Target, the endoribonuclease YbeY from Nitrosomonas: MSTNKQSDTSSQCELKLAIQFATDSIGVPNEQLFRKWVEAALNKPAEVVIRIVDIQEGEALNHQFRGKDAATNVLTFVYSDDAPLFGDIVLCAPIISGEAKQQGKELAAHYAHLTVHGILHLQGYDHISREDAAIMESLETKIITNLNYPDPYAILVTE

Starting design, a 64-residue minibinder: QRRTFYLHNLEVLAGRGNIKRARLRLTFPDGREVEFTADVEFNPDSDTVKIFISKEELERLAAQ

Structure prediction before any mutation:
């Protein structure tokens, strides 16, 4: 049995990334962590803004663009589907904190998953069909576990 | 300080269904803000919003 020597494909893509901290929430990852997560997920040149917001802005954006009355954890704006990719990822800090607590996840791990999720959307992945969802989730799991976080789709075992 | 792009919807102008004509504001890395009109697709099953604007037009707006 031969050993697979396929090297880790690190991101060599050109990336212009900015992080906008529009929240007073505690535990929001620093810019270096967001950059690490984006680079791990990105396979095309890109310009990306990640904006971390509080509940009022999250609600306003989700209402304006999706007609929903509540904030959502992540909202991705896609401007260009050709390289270099252009997009914004909005993360609603109170929603993310609440979800991490409810799901028993480390807060940084939940931010990492949602950031990777948004970057995959920017690159054209979706989860409309069952097949597409399986592909996207498998890729998310690979990226997140390579970053040394738990599998975001693992079923928690009650003790 | 605004160093990169940030989008918000200022006004939906027209349209039915999941594609609407909207006026939007884009903030660029140097803090410049531009308003533009584009079609916007609201993806019914996901957390994505697609803005129909070409790469060339985005670059032109960024250079203003």
């Amino acid at each position: 049995m031969s050993t697979n020597k396929q090297s880790d494909t690190s991101s060599q893509c050109e990336l212009k990334l900015a992080i906008q901290f529009a929240t007073d929430s505690i535990g929001v990852p620093n810019e270096q962590l967001f950059r690490k997560w984006v680079e791990a997920a990105l396979n095309k040149p890109a310009e990306v803004v990640i904006r971390i917001v509080d509940i009022q802005e999250g609600e306003a954006l989700n209402h304006q663009f999706r007609g929903k009355d509540a904030a959502t954890n992540v909202l991705t704006f896609v401007y260009s589907d050709d390289a270099p990719l252009f997009g914004d990822i909005v993360l609603c800090a109170p929603i993310i904190s609440g979800e991490a607590k409810q799901q028993g996840k480390e807060l940084a791990a939940h931010y990492a998953h949602l950031t990777v999720h948004g970057i995959l959307h920017l690159q054209g992945y979706d989860h409309i069909s069952r097949e597409d969802a399986a592909i996207m989730e498998s890729l998310e799991t690979k990226i997140i576990t390579n970053l040394n976080y738990p599998d975001p789709y693992a079923i928690l075992v009650t003790e | 300080q605004r160093r990169t792009f940030y989008l918000h919807n200022l006004e939906v102008l027209a349209g039915r269904g999941n594609i609407k004509r909207a006026r939007l504001r884009l903030t660029f890395p140097d803090g410049r803000e531009v308003e533009f009109t584009a079609d916007v697709e609201f993806n019914p099953d996901s957390d994505t919003v697609k803005i129909f604007i070409s790469k060339e037009e985005l670059e032109r707006l960024a250079a203003q």

The site centres on an exposed strand of the target. Binder residues Asp47, Val49 and Ile51 pair with it through backbone hydrogen bonds to the target's Thr76 and Val78. Around it, the target presents aromatic side chains (Phe65, Phe77, Tyr79, Phe86) and the histidines His117 and His121.

Every structure and every effect on binding here comes from computational prediction, not from measurement. Each round mutates the parent sequence, the best design so far, and is compared with it.

## Round 1: positions 4, 9 and 10

Changing threonine 4 to aspartate, asparagine 9 to lysine and leucine 10 to valine gives a better predicted binder. Val10, on the binder's first strand, packs against the target's Gln64 and Phe65 and makes a backbone hydrogen bond to Gln64, where leucine had no steady contact. Lys9 only grazes the target. Asp4 gives up threonine's packing on the target's Ala18 and Val49, but the binder's Arg2 and Arg3 take over those contacts. The credit cannot be divided, and all three mutations enter the parent sequence.

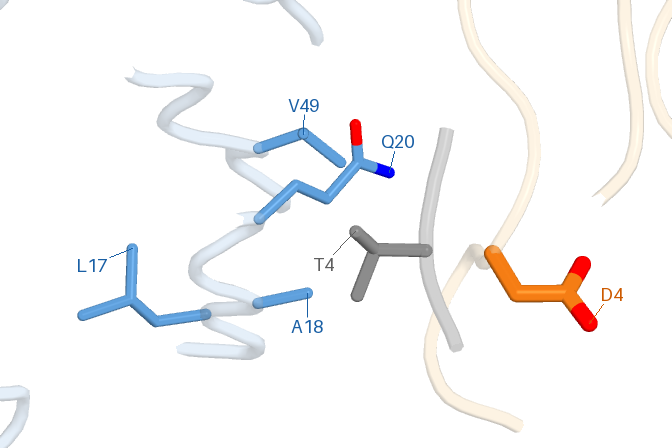
Threonine 4 (gray) to aspartate (orange), with the target's Leu17, Ala18, Gln20 and Val49 in blue. Each close-up shows one of several predicted models, with close polar atoms joined by dashes; only those that persist from model to model count as bonds in the text.

## Round 2: positions 7 and 12

With leucine 7 to proline and valine 12 to isoleucine, the modelled interface deteriorates. Pro7 still rests on the target's Phe77 and Tyr79, and position 12 has no steady contact either way, so the contacts offer no explanation. Proline lacks a backbone NH and may disturb the binder's first strand.

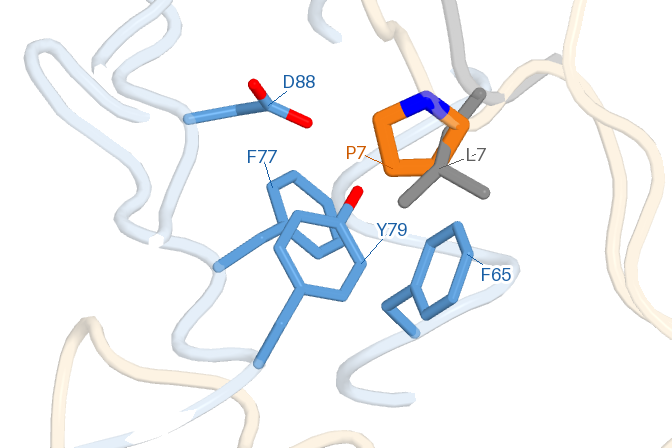
Leucine 7 to proline, with the target's Phe65, Phe77, Tyr79 and Asp88.

## Round 3: positions 21 and 55

Mutating arginine 21 to phenylalanine and lysine 55 to arginine yields a poorer predicted binder. In the binder's helix, Arg55 keeps lysine's contacts with the target's Glu47 and Phe86 and adds hydrogen bonds to Asp81 and Pro84. Position 21 stays clear of the target. The added contacts leave the decline unexplained.

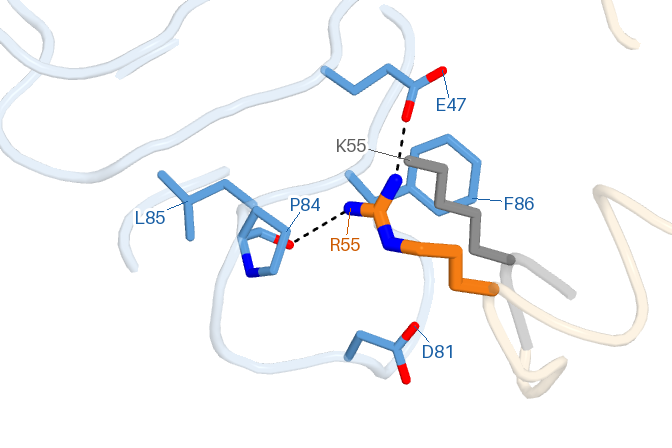
Lysine 55 to arginine, with the target's Glu47, Asp81, Pro84 and Phe86.

## Round 4: positions 3, 7 and 42

The design with arginine 3 to tyrosine, leucine 7 to tyrosine and phenylalanine 42 to glycine is expected to be a weaker binder. Arg3, in a binder loop, packs on the target's Val49 and Phe86, hydrogen-bonds to the Gly87 backbone and forms a salt bridge with Asp88. Uncharged Tyr3 loses all of this. Tyr7 trades packing on the target's Phe77 and Tyr79 for a hydrogen bond to Tyr79, and Gly42 has no side chain to cover the target's Phe65.

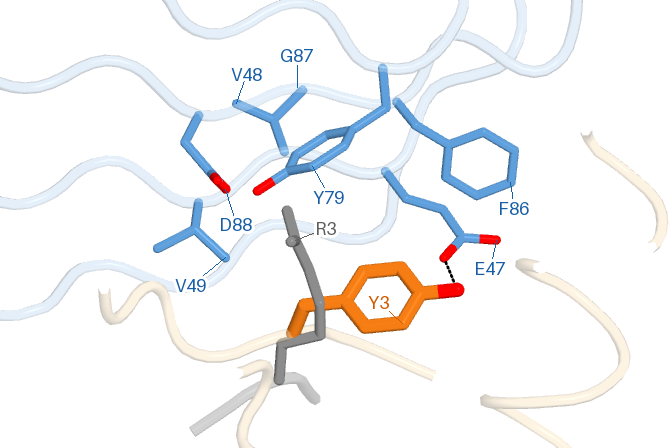
Arginine 3 to tyrosine, with the target's Val49, Phe86, Gly87 and Asp88.

## Round 5: positions 10, 47 and 51

Valine 10 to leucine, aspartate 47 to lysine and isoleucine 51 to phenylalanine together score far below the parent sequence. The binder's Asp47 hydrogen-bonds to the target's His117, His121 and His127, natural partners for a carboxylate. Lys47 turns to the target's Thr72 and Asn73, bringing its positive charge near Arg66. Leu10 loses the target's Gln64, while Phe51 keeps isoleucine's contacts.

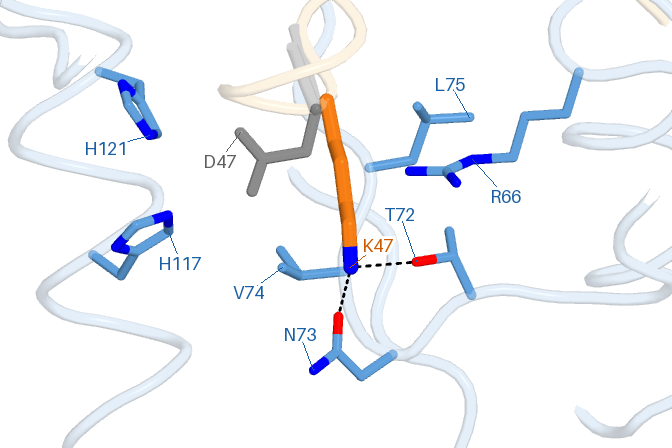
Aspartate 47 to lysine, with the target's Arg66, Thr72, Asn73, His117 and His121.

## Round 6: positions 3 and 51

After arginine 3 to phenylalanine and isoleucine 51 to tyrosine, the binder is predicted to bind much more weakly. Phe3 holds none of arginine's contacts. Tyr51 keeps the strand pairing and even reaches the target's Phe65, but the binder's Leu24 loses that residue. The larger ring may crowd its neighbours.

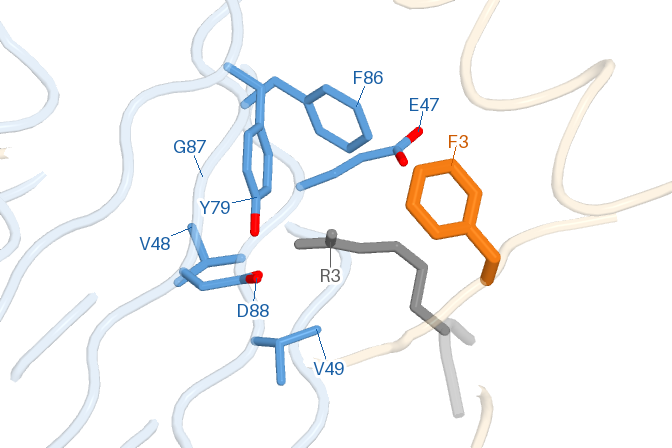
Arginine 3 to phenylalanine, with the target's Val49, Phe86, Gly87 and Asp88.

## Round 7: positions 47, 49 and 55

Aspartate 47 to phenylalanine, valine 49 to phenylalanine and lysine 55 to leucine make a much poorer predicted binder. Phe47 exchanges the histidine bonds for packing on the target's Arg66, Thr72 and Leu75. Leu55 stays on the target's Phe86 but cannot form the salt bridge with Glu47, and Phe49 keeps valine's partners. Greasy surface seems not to replace the lost polar contacts.

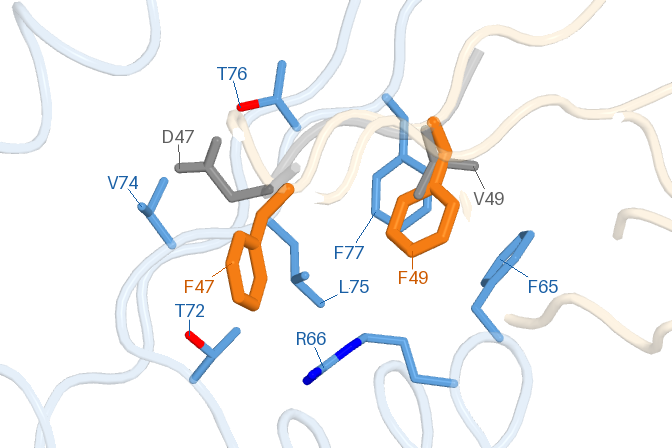
Aspartate 47 and valine 49 each to phenylalanine, with the target's Phe65, Arg66, Thr72, Leu75 and Phe77.

## Round 8: positions 10 and 58

The modelled interface deteriorates with valine 10 to methionine and leucine 58 to valine. Met10 keeps the backbone bond to the target's Gln64 but no longer packs on it. From the binder's helix, Leu58 spans the target's Tyr79 and Phe86, whereas the shorter valine reaches only Phe86.

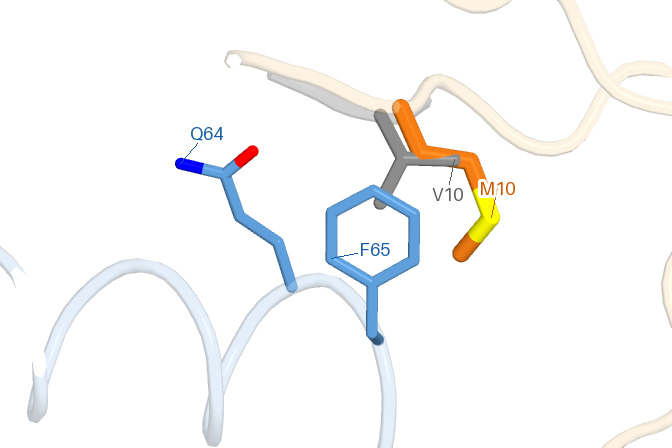
Valine 10 to methionine, with the target's Gln64 and Phe65.

## Round 9: positions 44 and 47

Proline 44 to alanine with aspartate 47 to tyrosine leaves predicted binding essentially unchanged. Ala44 loses a backbone hydrogen bond to the target's Lys68. Tyr47 keeps its backbone pairing but leaves the target's histidines for Thr72, while the binder's Ser46 moves against His121. The histidine bonds therefore appear dispensable in this setting. The parent sequence is retained.

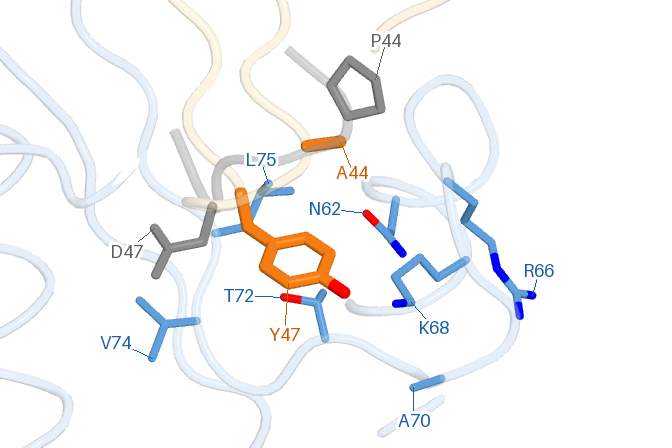
Aspartate 47 to tyrosine and proline 44 to alanine, with the target's Arg66, Lys68 and Thr72.

## Round 10: positions 6 and 47

Combining tyrosine 6 to glutamine with aspartate 47 to tyrosine scores far below the parent sequence. Tyr47 sits as in round 9, and Gln6 still packs on the target's Arg51, though the binder's Arg3 slips off the target's Val49. The contrast suggests that Tyr6 matters, perhaps because a ring offers arginine a broad face. Alternatively, Ala44 may compensate for Tyr47 in round 9.

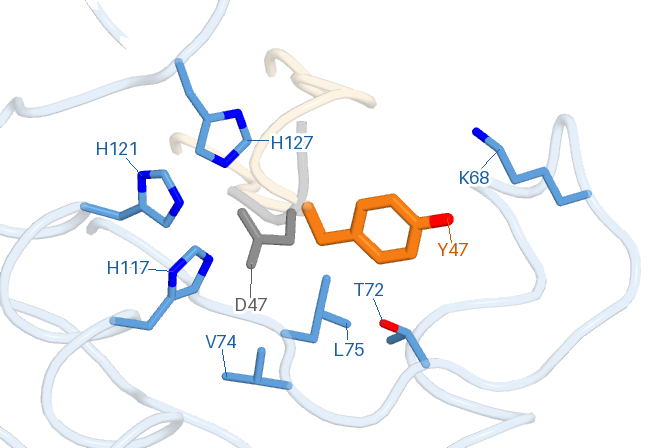
Aspartate 47 to tyrosine, with the target's Thr72, His117, His121 and His127.

## Round 11: positions 49 and 51

With valine 49 to tyrosine and isoleucine 51 to glycine, the design is expected to be a far weaker binder, and it cannot be placed reliably on the target. Both original residues pair with the target's strand and pack on its Phe77. Adding bulk at one position while putting flexible glycine at the other plausibly disrupts that pairing.

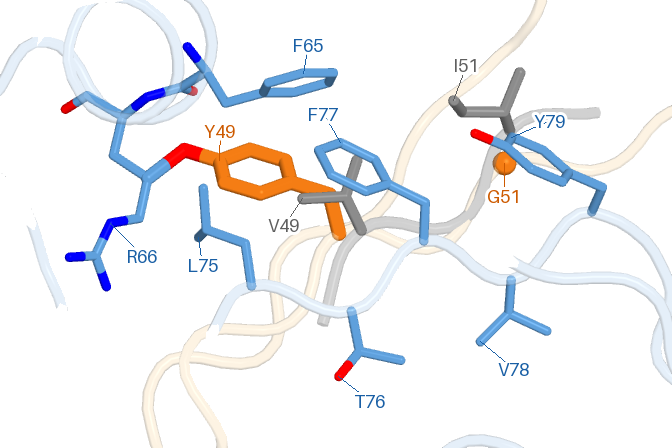
Valine 49 to tyrosine and isoleucine 51 to glycine, with the target's Phe65, Thr76, Phe77, Val78 and Tyr79.

## Round 12: positions 42, 46 and 47

Phenylalanine 42 to isoleucine, serine 46 to glutamate and aspartate 47 to threonine produce a poorer predicted binder. Ile42 stays on the target's Phe65, and Glu46 replaces a backbone hydrogen bond to the target's Arg66 with a salt bridge. Thr47 keeps only its backbone pairing. The new charge pair does not rescue the combination.

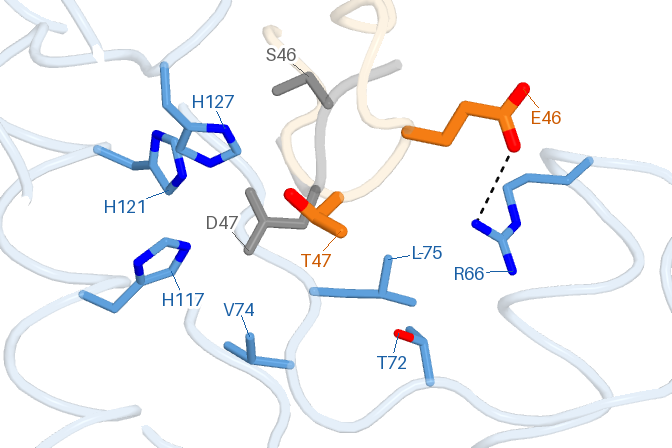
Aspartate 47 to threonine and serine 46 to glutamate, with the target's Arg66, His117, His121 and His127.

## Round 13: positions 2, 47 and 49

A binder carrying arginine 2 to isoleucine, aspartate 47 to lysine and valine 49 to phenylalanine is predicted to bind more weakly. Ile2 extends its packing from the target's Ala18 to Lys16, Leu17 and Glu47, and Phe49 adds the target's Leu75. However, Lys47 again leaves the histidines, and the binder's Ser46 loses its bond to the target's Arg66.

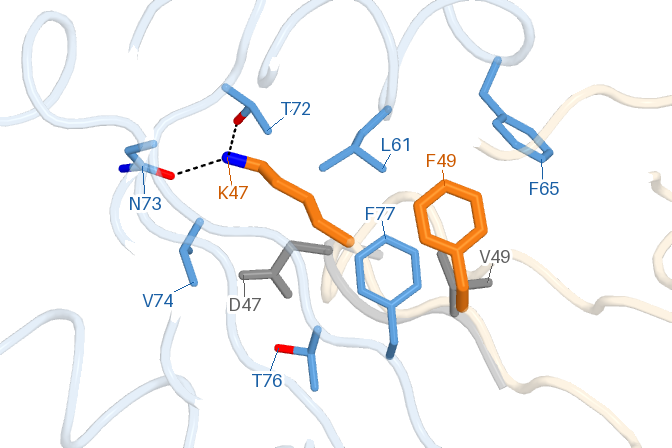
Aspartate 47 to lysine and valine 49 to phenylalanine, with the target's Phe65, Thr72, Asn73 and Phe77.

## Round 14: positions 6, 47 and 51

Under tyrosine 6 to leucine, aspartate 47 to lysine and isoleucine 51 to phenylalanine, the modelled interface deteriorates sharply. Leu6 moves from the target's Arg51 to Tyr79, Phe86 and Asp88. Lys47 and Phe51 behave as in round 5, with a similar outcome, which casts suspicion on that shared pair.

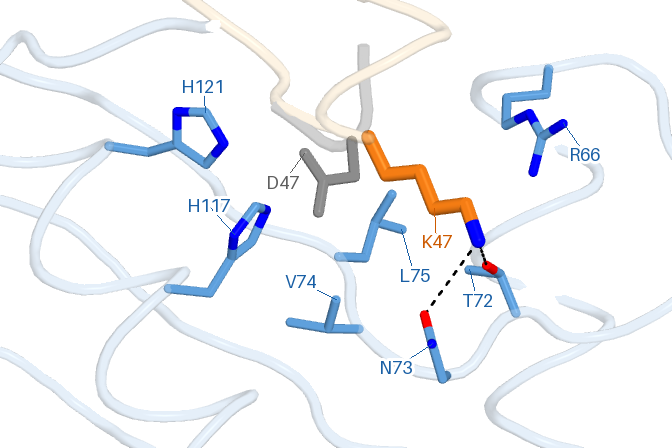
Aspartate 47 to lysine, with the target's Arg66, Thr72, Asn73, His117 and His121.

## Round 15: positions 3, 10 and 58

Arginine 3 to histidine, valine 10 to isoleucine and leucine 58 to valine score below the parent sequence. Shorter and mostly neutral, His3 lies on the target's Lys16 and Glu47 and forfeits the Asp88 salt bridge. Ile10 preserves valine's contacts, while Val58 again falls short of the target's Tyr79.

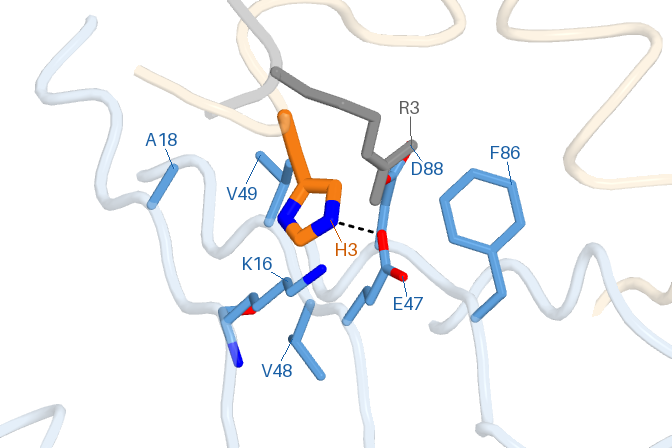
Arginine 3 to histidine, with the target's Lys16, Glu47, Val49 and Asp88.

## Round 16: positions 4, 5 and 51

Changing aspartate 4 to glutamate, phenylalanine 5 to leucine and isoleucine 51 to valine gives a far poorer predicted binder. Glu4 has no steady contact, and Leu5 loses a backbone hydrogen bond to the target's Gln20. Val51, one carbon smaller than isoleucine, keeps the target's Val78 and Tyr79 but loses Phe77, possibly leaving a gap.

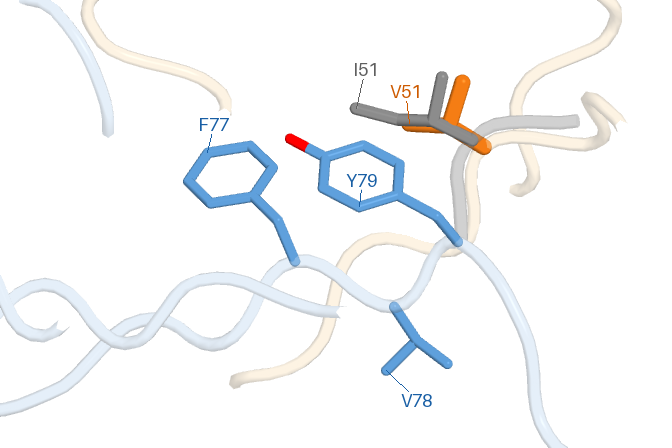
Isoleucine 51 to valine, with the target's Phe77, Val78 and Tyr79.

## Round 17: positions 8 and 48

With histidine 8 to serine and threonine 48 to valine, the modelled interface improves. Ser8, like histidine, only brushes the target. The binder's Val48 keeps its packing on the target's His121 but not Thr76. Swapping a hydroxyl for a methyl may suit this spot, though neither mutation is tested alone. The binder's Asn43 gains the target's Ile128, and the backbone bond to the target's Gln64 passes from Val10 to Val12. Both mutations join the parent sequence.

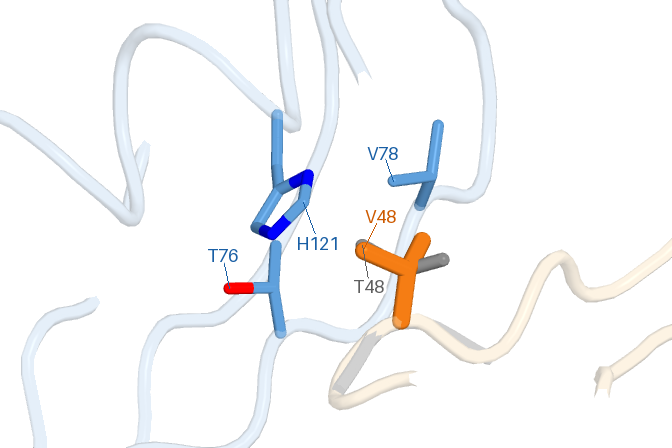
Threonine 48 to valine, with the target's Thr76, Val78 and His121.

## Round 18: positions 3, 8 and 51

Arginine 3 to histidine, serine 8 to asparagine and isoleucine 51 to tyrosine are expected to make a much weaker binder. His3 loses arginine's contacts around the target's Asp88, and Asn8 makes no steady contact. Tyr51 again adds the target's Phe65. As in round 6, the decline accompanies losing both Arg3 and Ile51.

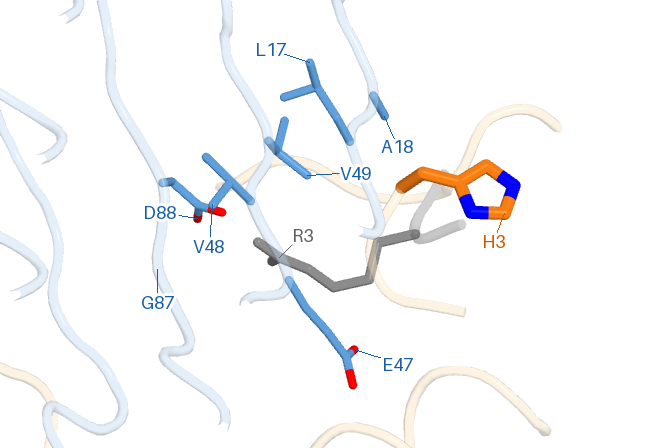
Arginine 3 to histidine, with the target's Leu17, Ala18, Val49 and Asp88.

## Round 19: positions 6, 9 and 49

After tyrosine 6 to glutamine, lysine 9 to leucine and valine 49 to methionine, the design is predicted to bind more weakly. Gln6 gains the target's Glu57 but loses packing on Gln20 and a hydrogen bond to Arg51. Leu9 engages the target's Gln64 and Phe65, as the binder's Val10 and Val12 let go of them. Met49 additionally reaches the target's Arg66 and Leu75, without a net benefit for the design.

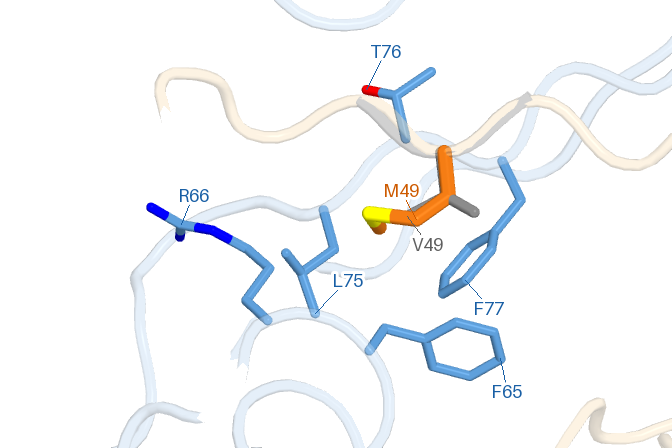
Valine 49 to methionine, with the target's Phe65, Arg66, Leu75 and Phe77.

## What this target wants

The best design carries the mutations of rounds 1 and 17. It scores far above the start, and its interface is predicted with confidence.

Final sequence: QRRDFYLSKVEVLAGRGNIKRARLRLTFPDGREVEFTADVEFNPDSDVVKIFISKEELERLAAQ

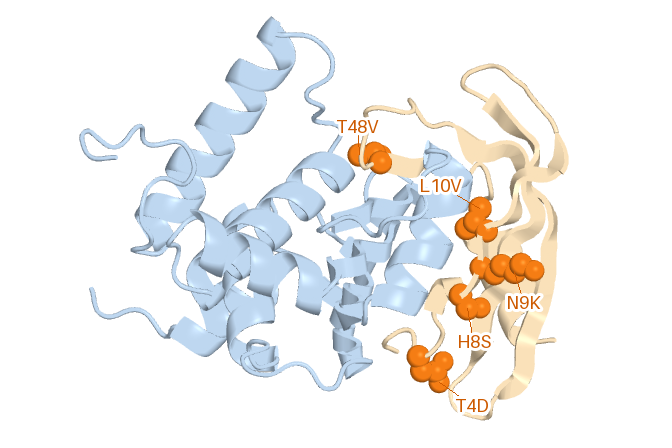
The final complex, with the target pale blue, the binder pale orange and the side chains that differ from the start as orange spheres.

Because mutations always come in groups, preferences at single positions are inferences. The predictions favor a binder strand paired with the target's Thr76 and Val78, with branched hydrophobic side chains: Val48 against the target's His121, and Val49 and Ile51 against its Phe65, Phe77 and Tyr79. Every design that replaces Ile51, with a larger or smaller residue, scores far lower. The binder's Leu7, Val10, Phe42 and Leu58 complete the cover over the target's aromatic rings.

Around this core, the predictions favor binder Arg3 reaching the target's Asp88, Tyr6 against the target's Arg51, and Lys55 paired with the target's Glu47. Binder Asp47 suits the target's histidines, although tyrosine is tolerated there alongside Ala44.

The predictions argue against rings at binder position 3, proline at 7, lysine at 47, extra bulk at 49 and a shorter side chain at 58. Additional contacts alone are an unreliable guide to a better predicted binder.